The binder covers a mostly helical surface of a DUF7339 family protein from Lactococcus lactis, where basic side chains lie beside a tryptophan and small nonpolar residues. It is a nanobody of 122 residues, numbered sequentially rather than by an antibody scheme. All structures and outcomes here are computed, and none is measured.

Target: MTPTEFWMKLEIELANDNMTVAHFLRDIKSKGVTTNIWPYRASKDYPPVSLLKIVDKYFTEDEIYEICKLADRTDHENFALTLHPSKECIDRQRMRRRIKRNIN

Starting design: QVQLVESGGGSVQPGGSLRLSCVVSGYTYGIQKMGWFRQVPGKGLEWVSGIDTEDGDTYYADSVKGRFTISQDNAKNTVYLQMNSLKPEDTAMYYCAAEHLDEPGLYGAAYWGKGTQVTVSS

Backbone model:
């Protein structure tokens, strides 16, 4: 799942709940979860771990795991270690990383 | 509707300063966050800075931390970007943007200004 696909899916799922992303982020900020998403959306970058921890209603553990592995950052890798992805998801992610390294 | 009008762009030498202004007009109910993006021709849009208009929290891209300061004046419906220690790589078209609670938009910002050019050259 690419960053663009993530943000589009989140908007669609929240729209099905009659919310915008902005409304959702305001709600979670009032509960002590602060997320600044503009840099991630503008740069077409993967979402912060703080957001990934609270969108489990809209994304499967396999999807969250793939996002964390593709983001290739320490906090995403640490969060990925707490997830229980399917073996097929793990094997697919390892293949994607091999292809990405060889395109250089 | 909501309109955002930027001003304060121009040409300066490296190390110089500029102050951008963004005046918000129209029905401002639901505006939650305002900020600045910039674009160099042929490159993607880059986020620069943002301010939560409800609680005053400020945010900065790593490339501008310590040099740029975002602020607001609610009495004038205006957001400012003070840009100090300007570098040639800060040369870009700067856009004011606003996030709306109920309206989706490009990169999460429902409203955009037309932009103001900042040029830093020797």
């Amino acid at each position: 799942m690419t960053p663009t696909e993530f943000w589009m899916k989140l908007e669609i799922e929240l729209a099905n709940d009659n919310m915008t992303v902005a409304h959702f982020l305001r709600d979670i900020k009032s509960k002590g979860v602060t997320t600044n998403i503009w840099p991630y959306r503008a740069s077409k970058d993967y979402p912060p771990v703080s957001l990934l921890k609270i969108v489990d209603k809209y994304f499967t553990e396999d999807e969250i795991y793939e996002i964390c592995k593709l983001a290739d950052r320490t906090d995403h890798e640490n969060f990925a270690l707490t997830l229980h992805p399917s073996k097929e998801c793990i094997d697919r992610q390892r293949m994607r990383r091999r292809i990405k390294r060889n395109i250089n | 509707q909501v309109q955002l009008v930027e001003s304060g762009g121009g040409s300066v030498q490296p190390g110089g300063s500029l102050r951008l202004s963004c005046v918000v007009s129209g029905y401002t109910y639901g505006i939650q966050k305002m900020g600045w993006f910039r674009q160099v021709p042929g490159k993607g849009l880059e986020w620069v800075s943002g301010i939560d208009t409800e609680d005053g929290d400020t945010y900065y891209a790593d490339s501008v931390k310590g040099r740029f300061t975002i602020s607001q004046d609610n009495a004038k419906n205006t957001v400012y970007l003070q840009m100090n220690s300007l570098k040639p790589e800060d040369t870009a078209m700067y856009y004011c943007a606003a996030e709306h609670l109920d309206e989706p938009g490009l990169y999460g910002a429902a409203y955009w200004g037309k932009g103001t050019q900042v040029t830093v050259s020797s």

At the start, the binder's CDR2 forms salt bridges from Asp52, Asp55 and Asp57 to target Lys29, and from Asp52 to target Arg26. Binder Lys33, Phe37, Trp47 and Ala109 surround target Trp38, while CDR3 reaches target Thr20, Ala22, His23, Arg41 and Ala42. Each trial applies several swaps to the working design, the best so far, so its outcome belongs to the whole set. Swaps always refer to the binder.

Trial 1 makes K33F, E99D, E103D and Y107F, and the binder is predicted to bind less readily. Phenylalanine cannot supply the hydrogen bond from binder Lys33 in CDR1 to target Asn36. In CDR3, the shorter Asp99 may fall short of target Ala22, though Phe107 keeps the ring that lay on target Arg41 and Ala42. The variant has no reliable placement, so these readings are inferences.

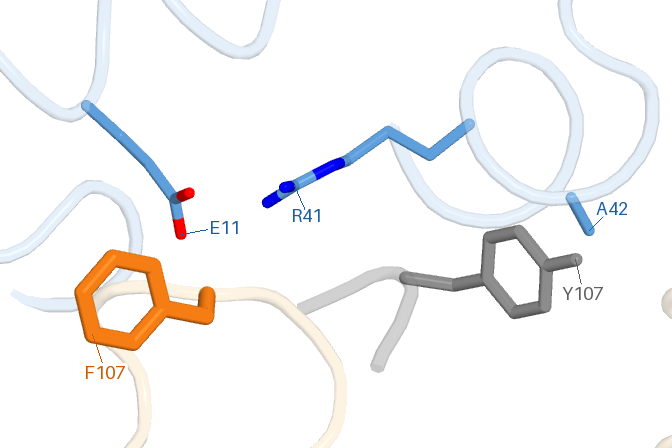
Y107F is overlaid on the earlier pose near target Glu11, Arg41 and Ala42, with the old side chain gray, the new one orange and target residues blue. Dashes in these pictures mark polar contacts in a single prediction; the text counts only contacts that most of the models share.

Trial 2 places Y59V, Y107G and G108I in the starting design and shifts predicted binding unfavorably. It removes the rings that rest on target Asn36 (from CDR2) and on target Arg41 and Ala42 (from CDR3), and adds bulk where binder Gly108 grazes target Trp38. Lost packing may contribute, but the new contacts are unresolved.

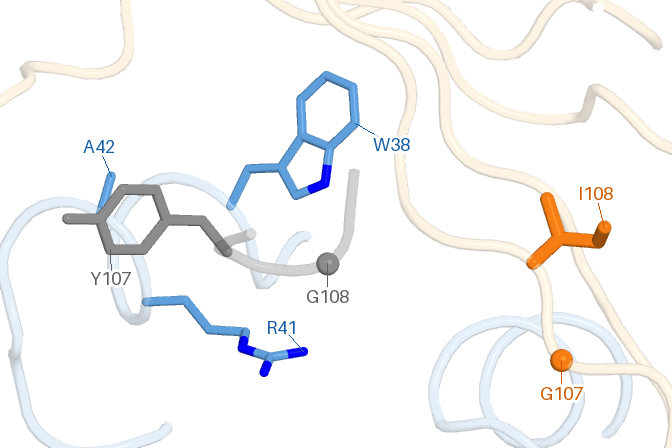
Y107G and G108I are overlaid on the earlier pose near target Trp38, Arg41 and Ala42.

In trial 3, the model says that L101F, D102N, P104R and Y107R weaken the interface. Binder Leu101 lies against target His23, and Tyr107 against target Arg41. These CDR3 swaps remove an acid and add arginines near an already basic surface, which could be repulsive, although no dependable pose confirms it.

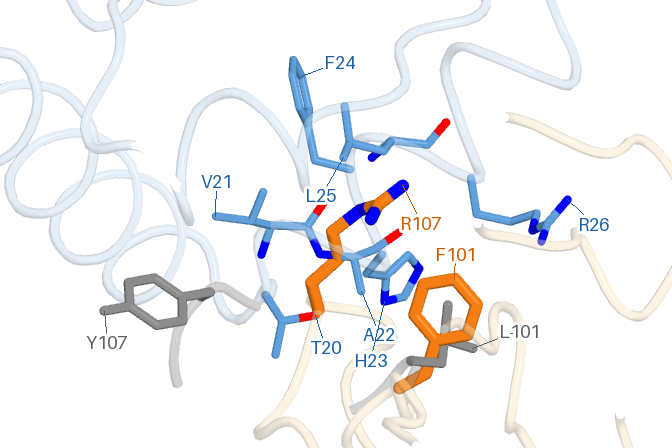
L101F and Y107R are overlaid on the earlier pose near target Thr20, Ala22, His23 and Arg26.

In trial 4, Q32T, K33N, L106W and A110D make for a better predicted binder. In CDR1, Thr32 keeps the backbone hydrogen bond to target Arg26 and trades the other hydrogen bond for packing. Asn33 stays on target Trp38 but lacks the lysine's bond to target Asn36. In CDR3, two positions without steady contacts acquire them: Trp106 rests on target Glu11 and makes a backbone hydrogen bond to it, while Asp110 hydrogen-bonds to target Trp38 and forms a salt bridge with target Arg41. Removing a positive charge and adding a negative one plausibly suits this surface.

The pose also shifts. Binder Phe37 gains target Pro39 and Ser43, and Ala97 meets target Trp38. Binder Trp47 leaves target Trp38, Glu54 stops packing against target Arg26, and Leu101 loses its backbone bond to target Thr20. All four swaps enter the working design.

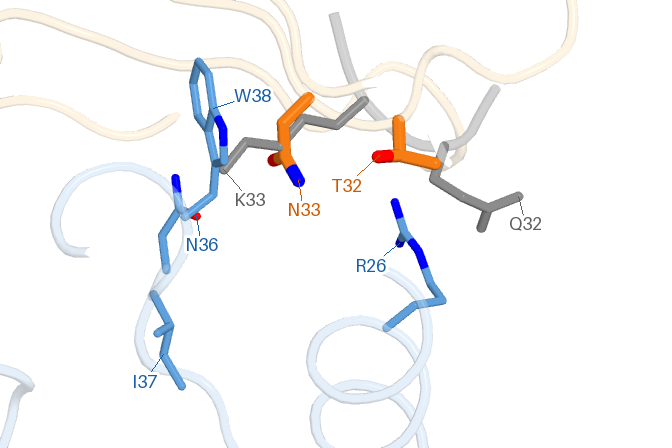
K33N and Q32T are shown with target Arg26, Asn36 and Trp38.

For trial 5, with N33I, D55A, W106H and Y107I, predicted affinity declines sharply. Ala55 cannot keep the salt bridge to target Lys29. The CDR3 swaps also shrink the aromatic pair beside target Glu11, of which binder Tyr107 now contacts target Trp7 and Met8 as well. Either loss could matter, and the variant's position is uncertain.

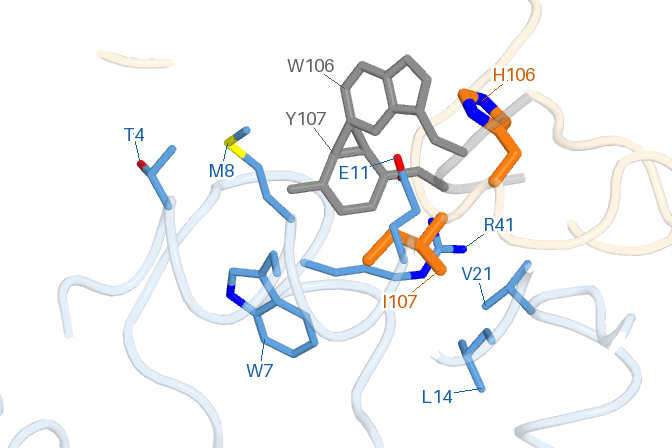
Y107I and W106H are shown with target Trp7, Met8 and Glu11.

Trial 6 introduces T32Y, Y59H and A98W, and the binder is expected to bind far less readily. Large rings replace binder Thr32, against target Arg26, and Ala98, at the edge of target Trp38, so crowding is possible. His59 may also miss the tyrosine's hydrogen bond to target Lys29. No trustworthy pose separates these possibilities.

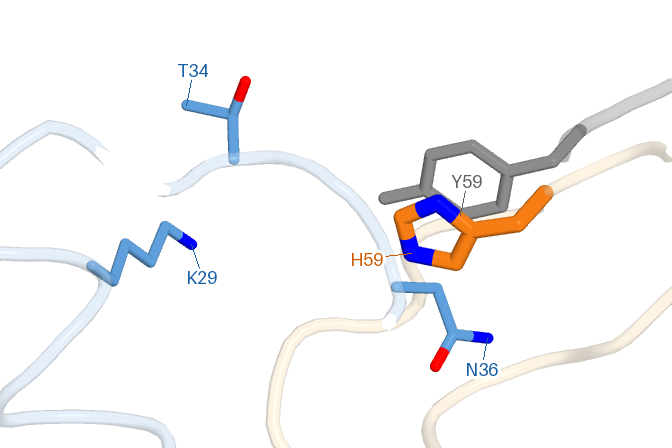
Y59H is shown with target Lys29, Thr34 and Asn36.

In trial 7, G105A, Y107P and D110E shift computed binding very unfavorably. Proline removes the binder ring lying on target Trp7 and constrains a stretch of backbone that hydrogen-bonds to target Glu11. Glu110 keeps the charge facing target Arg41 but extends it farther. A distorted CDR3 is plausible, though the complex is too uncertain to show one.

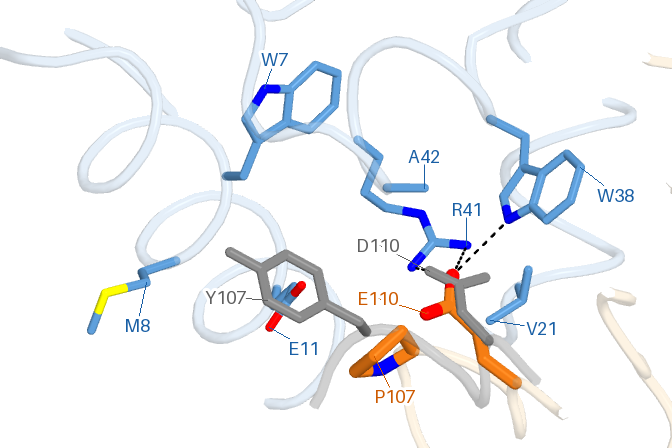
Y107P and D110E are shown with target Trp7, Glu11, Trp38 and Arg41.

For trial 8, the model says that G35R, Y59V and G105S greatly weaken the interface. Binder Gly35 sits at the fringe of target Trp38, where a long, charged arginine may not fit. Val59 gives up the hydrogen bond to target Lys29, and Ser105 adds a side chain near target Glu11. Without a settled pose, none can be singled out.

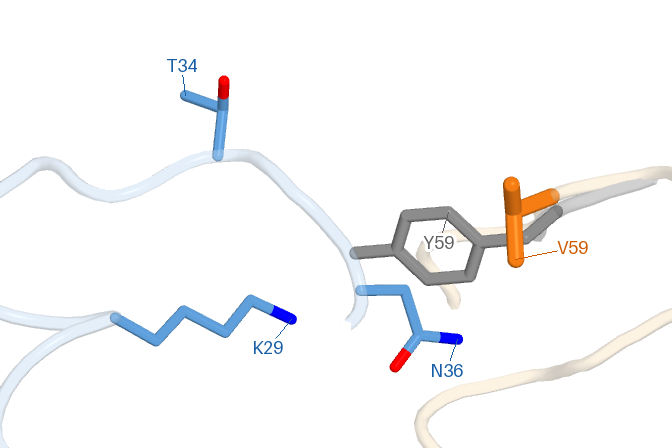
Y59V is overlaid on the earlier pose near target Lys29, Thr34 and Asn36.

In trial 9, N33L, D55N, E99N and E103N make for a much worse predicted binder. Leu33 changes a neighbor of target Trp38, and the other swaps turn acids into neutral amides. Binder Asp55 and Glu99 form salt bridges with target Lys29 and Arg41, respectively, whereas Glu103 has no steady partner. Lost charge pairing is a likely cause, inferred from the old contacts alone.

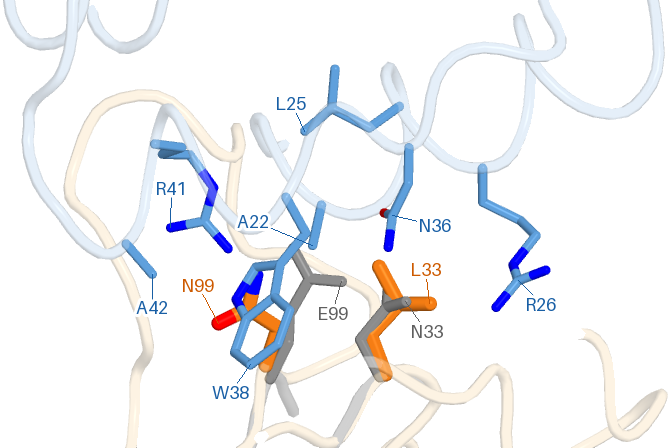
N33L and E99N are overlaid on the earlier pose near target Ala22, Asn36, Trp38 and Arg41.

With Y59G, L101T, D102S and G105D in trial 10, modelled affinity falls far below that of the working design. Gly59 has no side chain to offer target Lys29 or Asn36, and Thr101 presents less nonpolar surface than leucine to target Ala22 and His23. Asp105 also puts an acid near target Glu11. No convincing binding mode emerges.

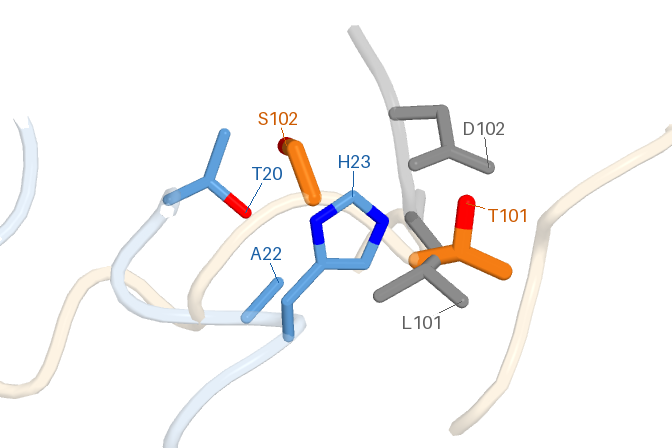
L101T and D102S are overlaid on the earlier pose near target Thr20, Ala22 and His23.

Trial 11 carries A97F, E99I, G105R and G108Q, and the binder is predicted to bind much less readily. Ile99 forfeits the salt bridge to target Arg41, and Phe97 puts a ring where an alanine already meets target Trp38. Replacing both glycines may further restrict CDR3, but the variant cannot be placed well enough to tell.

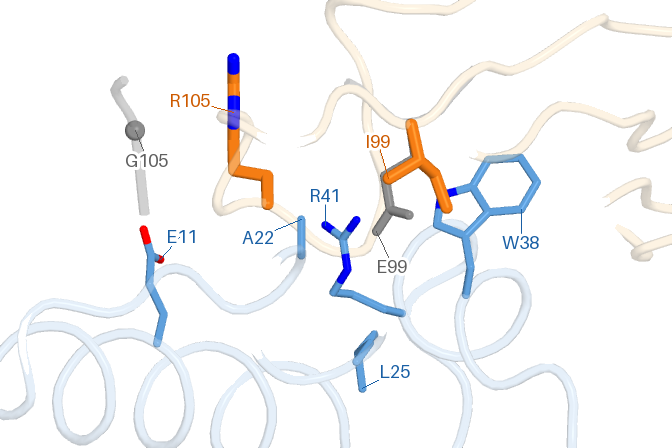
E99I and G105R are overlaid on the earlier pose near target Glu11, Trp38 and Arg41.

In trial 12, Y59F, E99D, G105A and D110E shift predicted binding unfavorably. These swaps are conservative: Phe59 lacks only the hydroxyl that can bond to target Lys29, and both acids facing target Arg41 keep their charge while changing length. The pose is nonetheless uncertain, which suggests that reach may matter as well as charge.

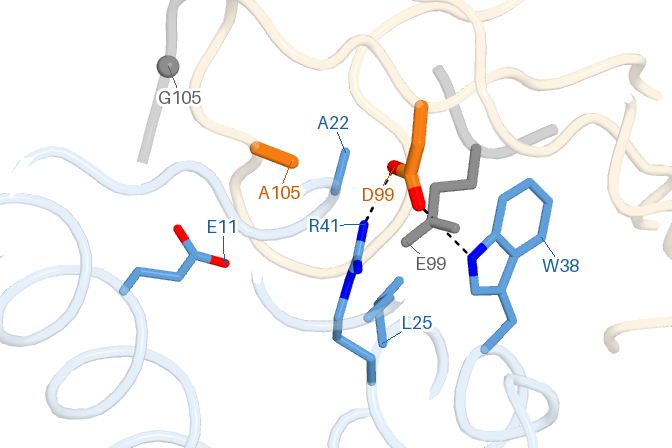
E99D and G105A are shown with target Glu11, Ala22, Trp38 and Arg41.

In trial 13, the model says that D55Y, Y59R, L101E and D102H weaken the interface severely. Target Lys29 loses its salt bridge with binder Asp55 and may face a like charge in Arg59. Glu101 brings a charge to where leucine lay against target Ala22 and His23. These mismatches are plausible, but no firm pose shows them.

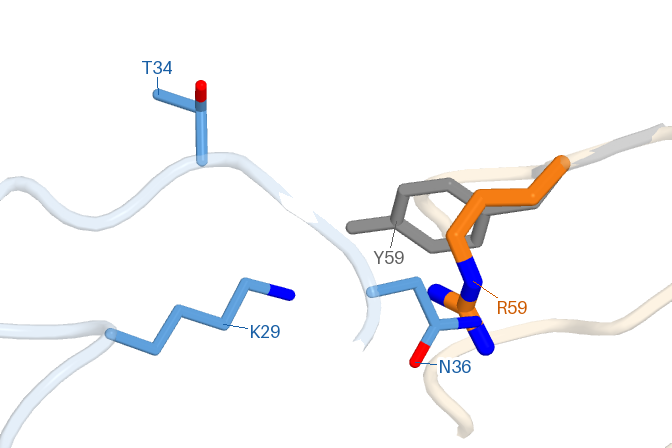
Y59R is overlaid on the earlier pose near target Lys29, Thr34 and Asn36.

In trial 14, N33I, M34Y and L101K make for a far poorer binder by prediction. The CDR1 swaps add a branched side chain and a ring at positions bordering target Trp38, and Lys101 adds positive charge beside target His23. Methionine at binder position 34 usually points into a nanobody's core, so tyrosine could also disturb the fold. The new contacts remain unknown.

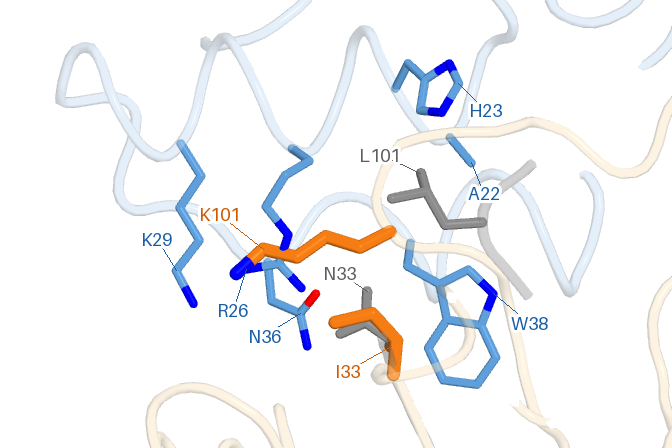
L101K and N33I are overlaid on the earlier pose near target His23, Arg26 and Trp38.

Trial 15 combines Y59N, E99W and G105D, and expected affinity drops steeply. Binder Glu99 fits against target Ala22 and Trp38 while pairing with target Arg41, a role that a bulky, neutral tryptophan is unlikely to fill. Asn59 also shortens the side chain facing target Lys29. The model finds no secure arrangement.

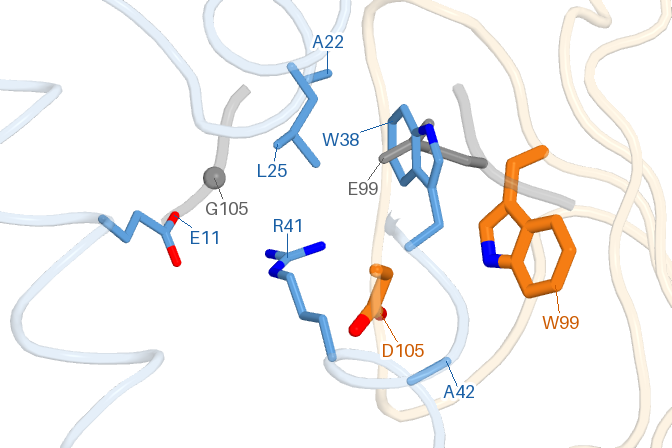
E99W and G105D are shown with target Glu11, Ala22, Trp38 and Arg41.

Trial 16 applies Y59N, D102F, G105R and D110S, and the binder is computed to bind far less readily. Ser110 cannot form the salt bridge to target Arg41, and CDR3 as a whole becomes more positive. Binder Asp102 and Gly105 only brush the target, so their contacts explain little, and the variant's own are unresolved.

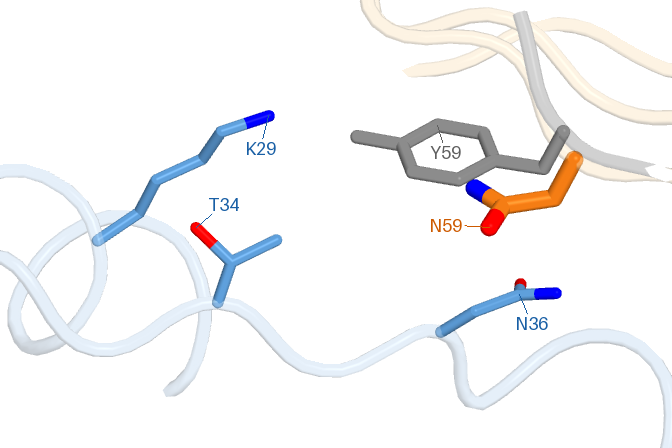
Y59N is shown with target Lys29, Thr34 and Asn36.

In trial 17, D57T, W106L and Y107F shift modelled binding strongly for the worse. Thr57 removes a CDR2 salt bridge to target Lys29. Leu106 offers less surface to target Glu11, and Phe107 lacks the hydroxyl that presumably bonds to the backbone of target Met8. Any of these may contribute to a complex that is no longer well defined.

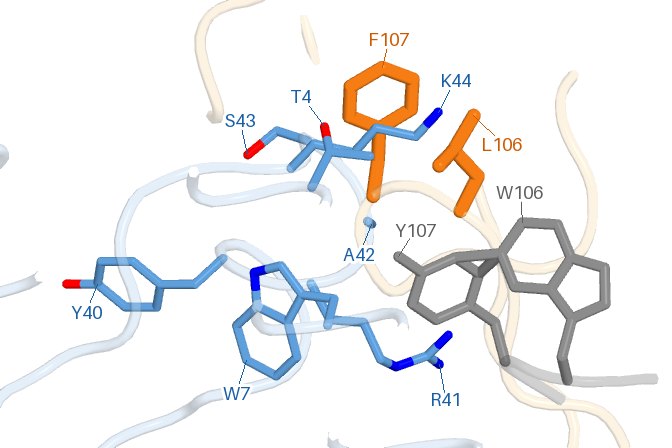
Y107F and W106L are overlaid on the earlier pose near target Trp7, Tyr40 and Arg41.

In trial 18, the model says that Y59V, H100Q and G108I greatly strengthen the interface. Val59 leaves target Lys29 and Asn36 and settles against the nonpolar ring of target Pro39. Ile108 packs against target Ala22, which binder Leu101 releases, whereas the glycine only grazed target Arg41. Gln100 makes no steady contact. The binder's framework also engages further, with Leu45 on target Ser43 and Trp47 against target Tyr40 and hydrogen-bonded to target Asp45.

Better nonpolar fit, with the salt bridges retained, is a reasonable explanation. Y59V and G108I also appeared together in trial 2, alongside Y107G and before the trial 4 swaps, so their value seems to depend on context. All three swaps join the working design.

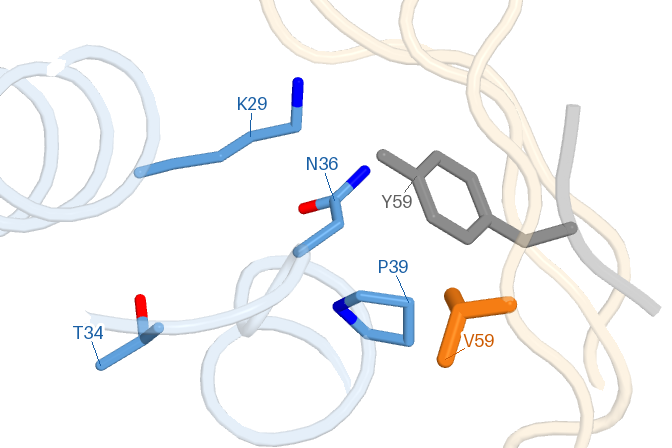
Y59V is shown with target Lys29, Asn36 and Pro39.

In trial 19, N33K, D52N and D55E make for a much worse predicted binder. Binder Asn33 by now hydrogen-bonds to target Asn36 and lies on target Trp38, as lysine did at the start, so those contacts alone do not explain the result. Asn52 removes the charge bridging target Arg26 and Lys29, and Glu55 lengthens another partner of that lysine. A disrupted acidic cluster is a likely reason, though the variant has no reliable pose.

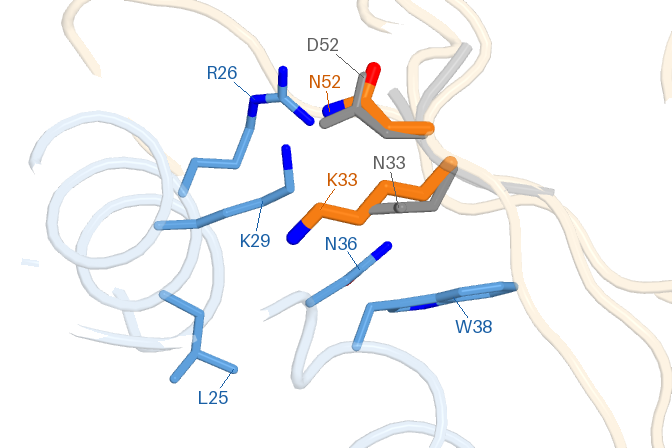
N33K and D52N are overlaid on the earlier pose near target Arg26, Lys29, Asn36 and Trp38.

The best design overall is that of trial 18, carrying Q32T, K33N, Y59V, H100Q, L106W, G108I and A110D. It is predicted to bind far better than the start, and its interface is modelled with confidence.

Final design: QVQLVESGGGSVQPGGSLRLSCVVSGYTYGITNMGWFRQVPGKGLEWVSGIDTEDGDTVYADSVKGRFTISQDNAKNTVYLQMNSLKPEDTAMYYCAAEQLDEPGWYIADYWGKGTQVTVSS

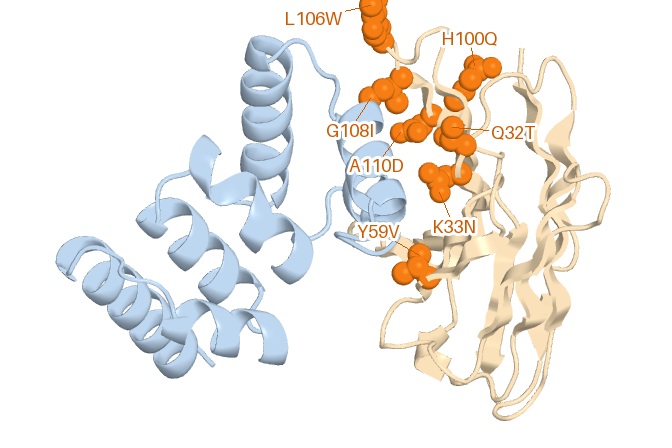
The final complex is shown with the target pale blue, the binder pale orange and the side chains that differ from the start as orange spheres.

The predictions favor a binder that meets this target's basic residues with acids: Asp52, Asp55 and Asp57 for target Lys29, Asp52 and Glu54 for target Arg26, and Glu99 and Asp110 for target Arg41. Around target Trp38 they favor compact Asn33 and Ala97 beside the ring of Phe37. They also favor aliphatic Val59 on target Pro39 and Ile108 on target Ala22, with Thr32 and Leu101 against target Arg26. The binder's framework residues Phe37, Leu45, Trp47 and Trp112 cover much of the stretch from target Pro39 to Asp45. Binder Trp106 and Tyr107 are retained but are not among the final design's main contacts.

The predictions disfavor sets of swaps that neutralize or resize the salt-bridging acids, add positive charge, put large side chains beside target Trp38, or replace binder Gly105. No swap was tried alone, so these preferences describe combinations rather than proven effects of single residues.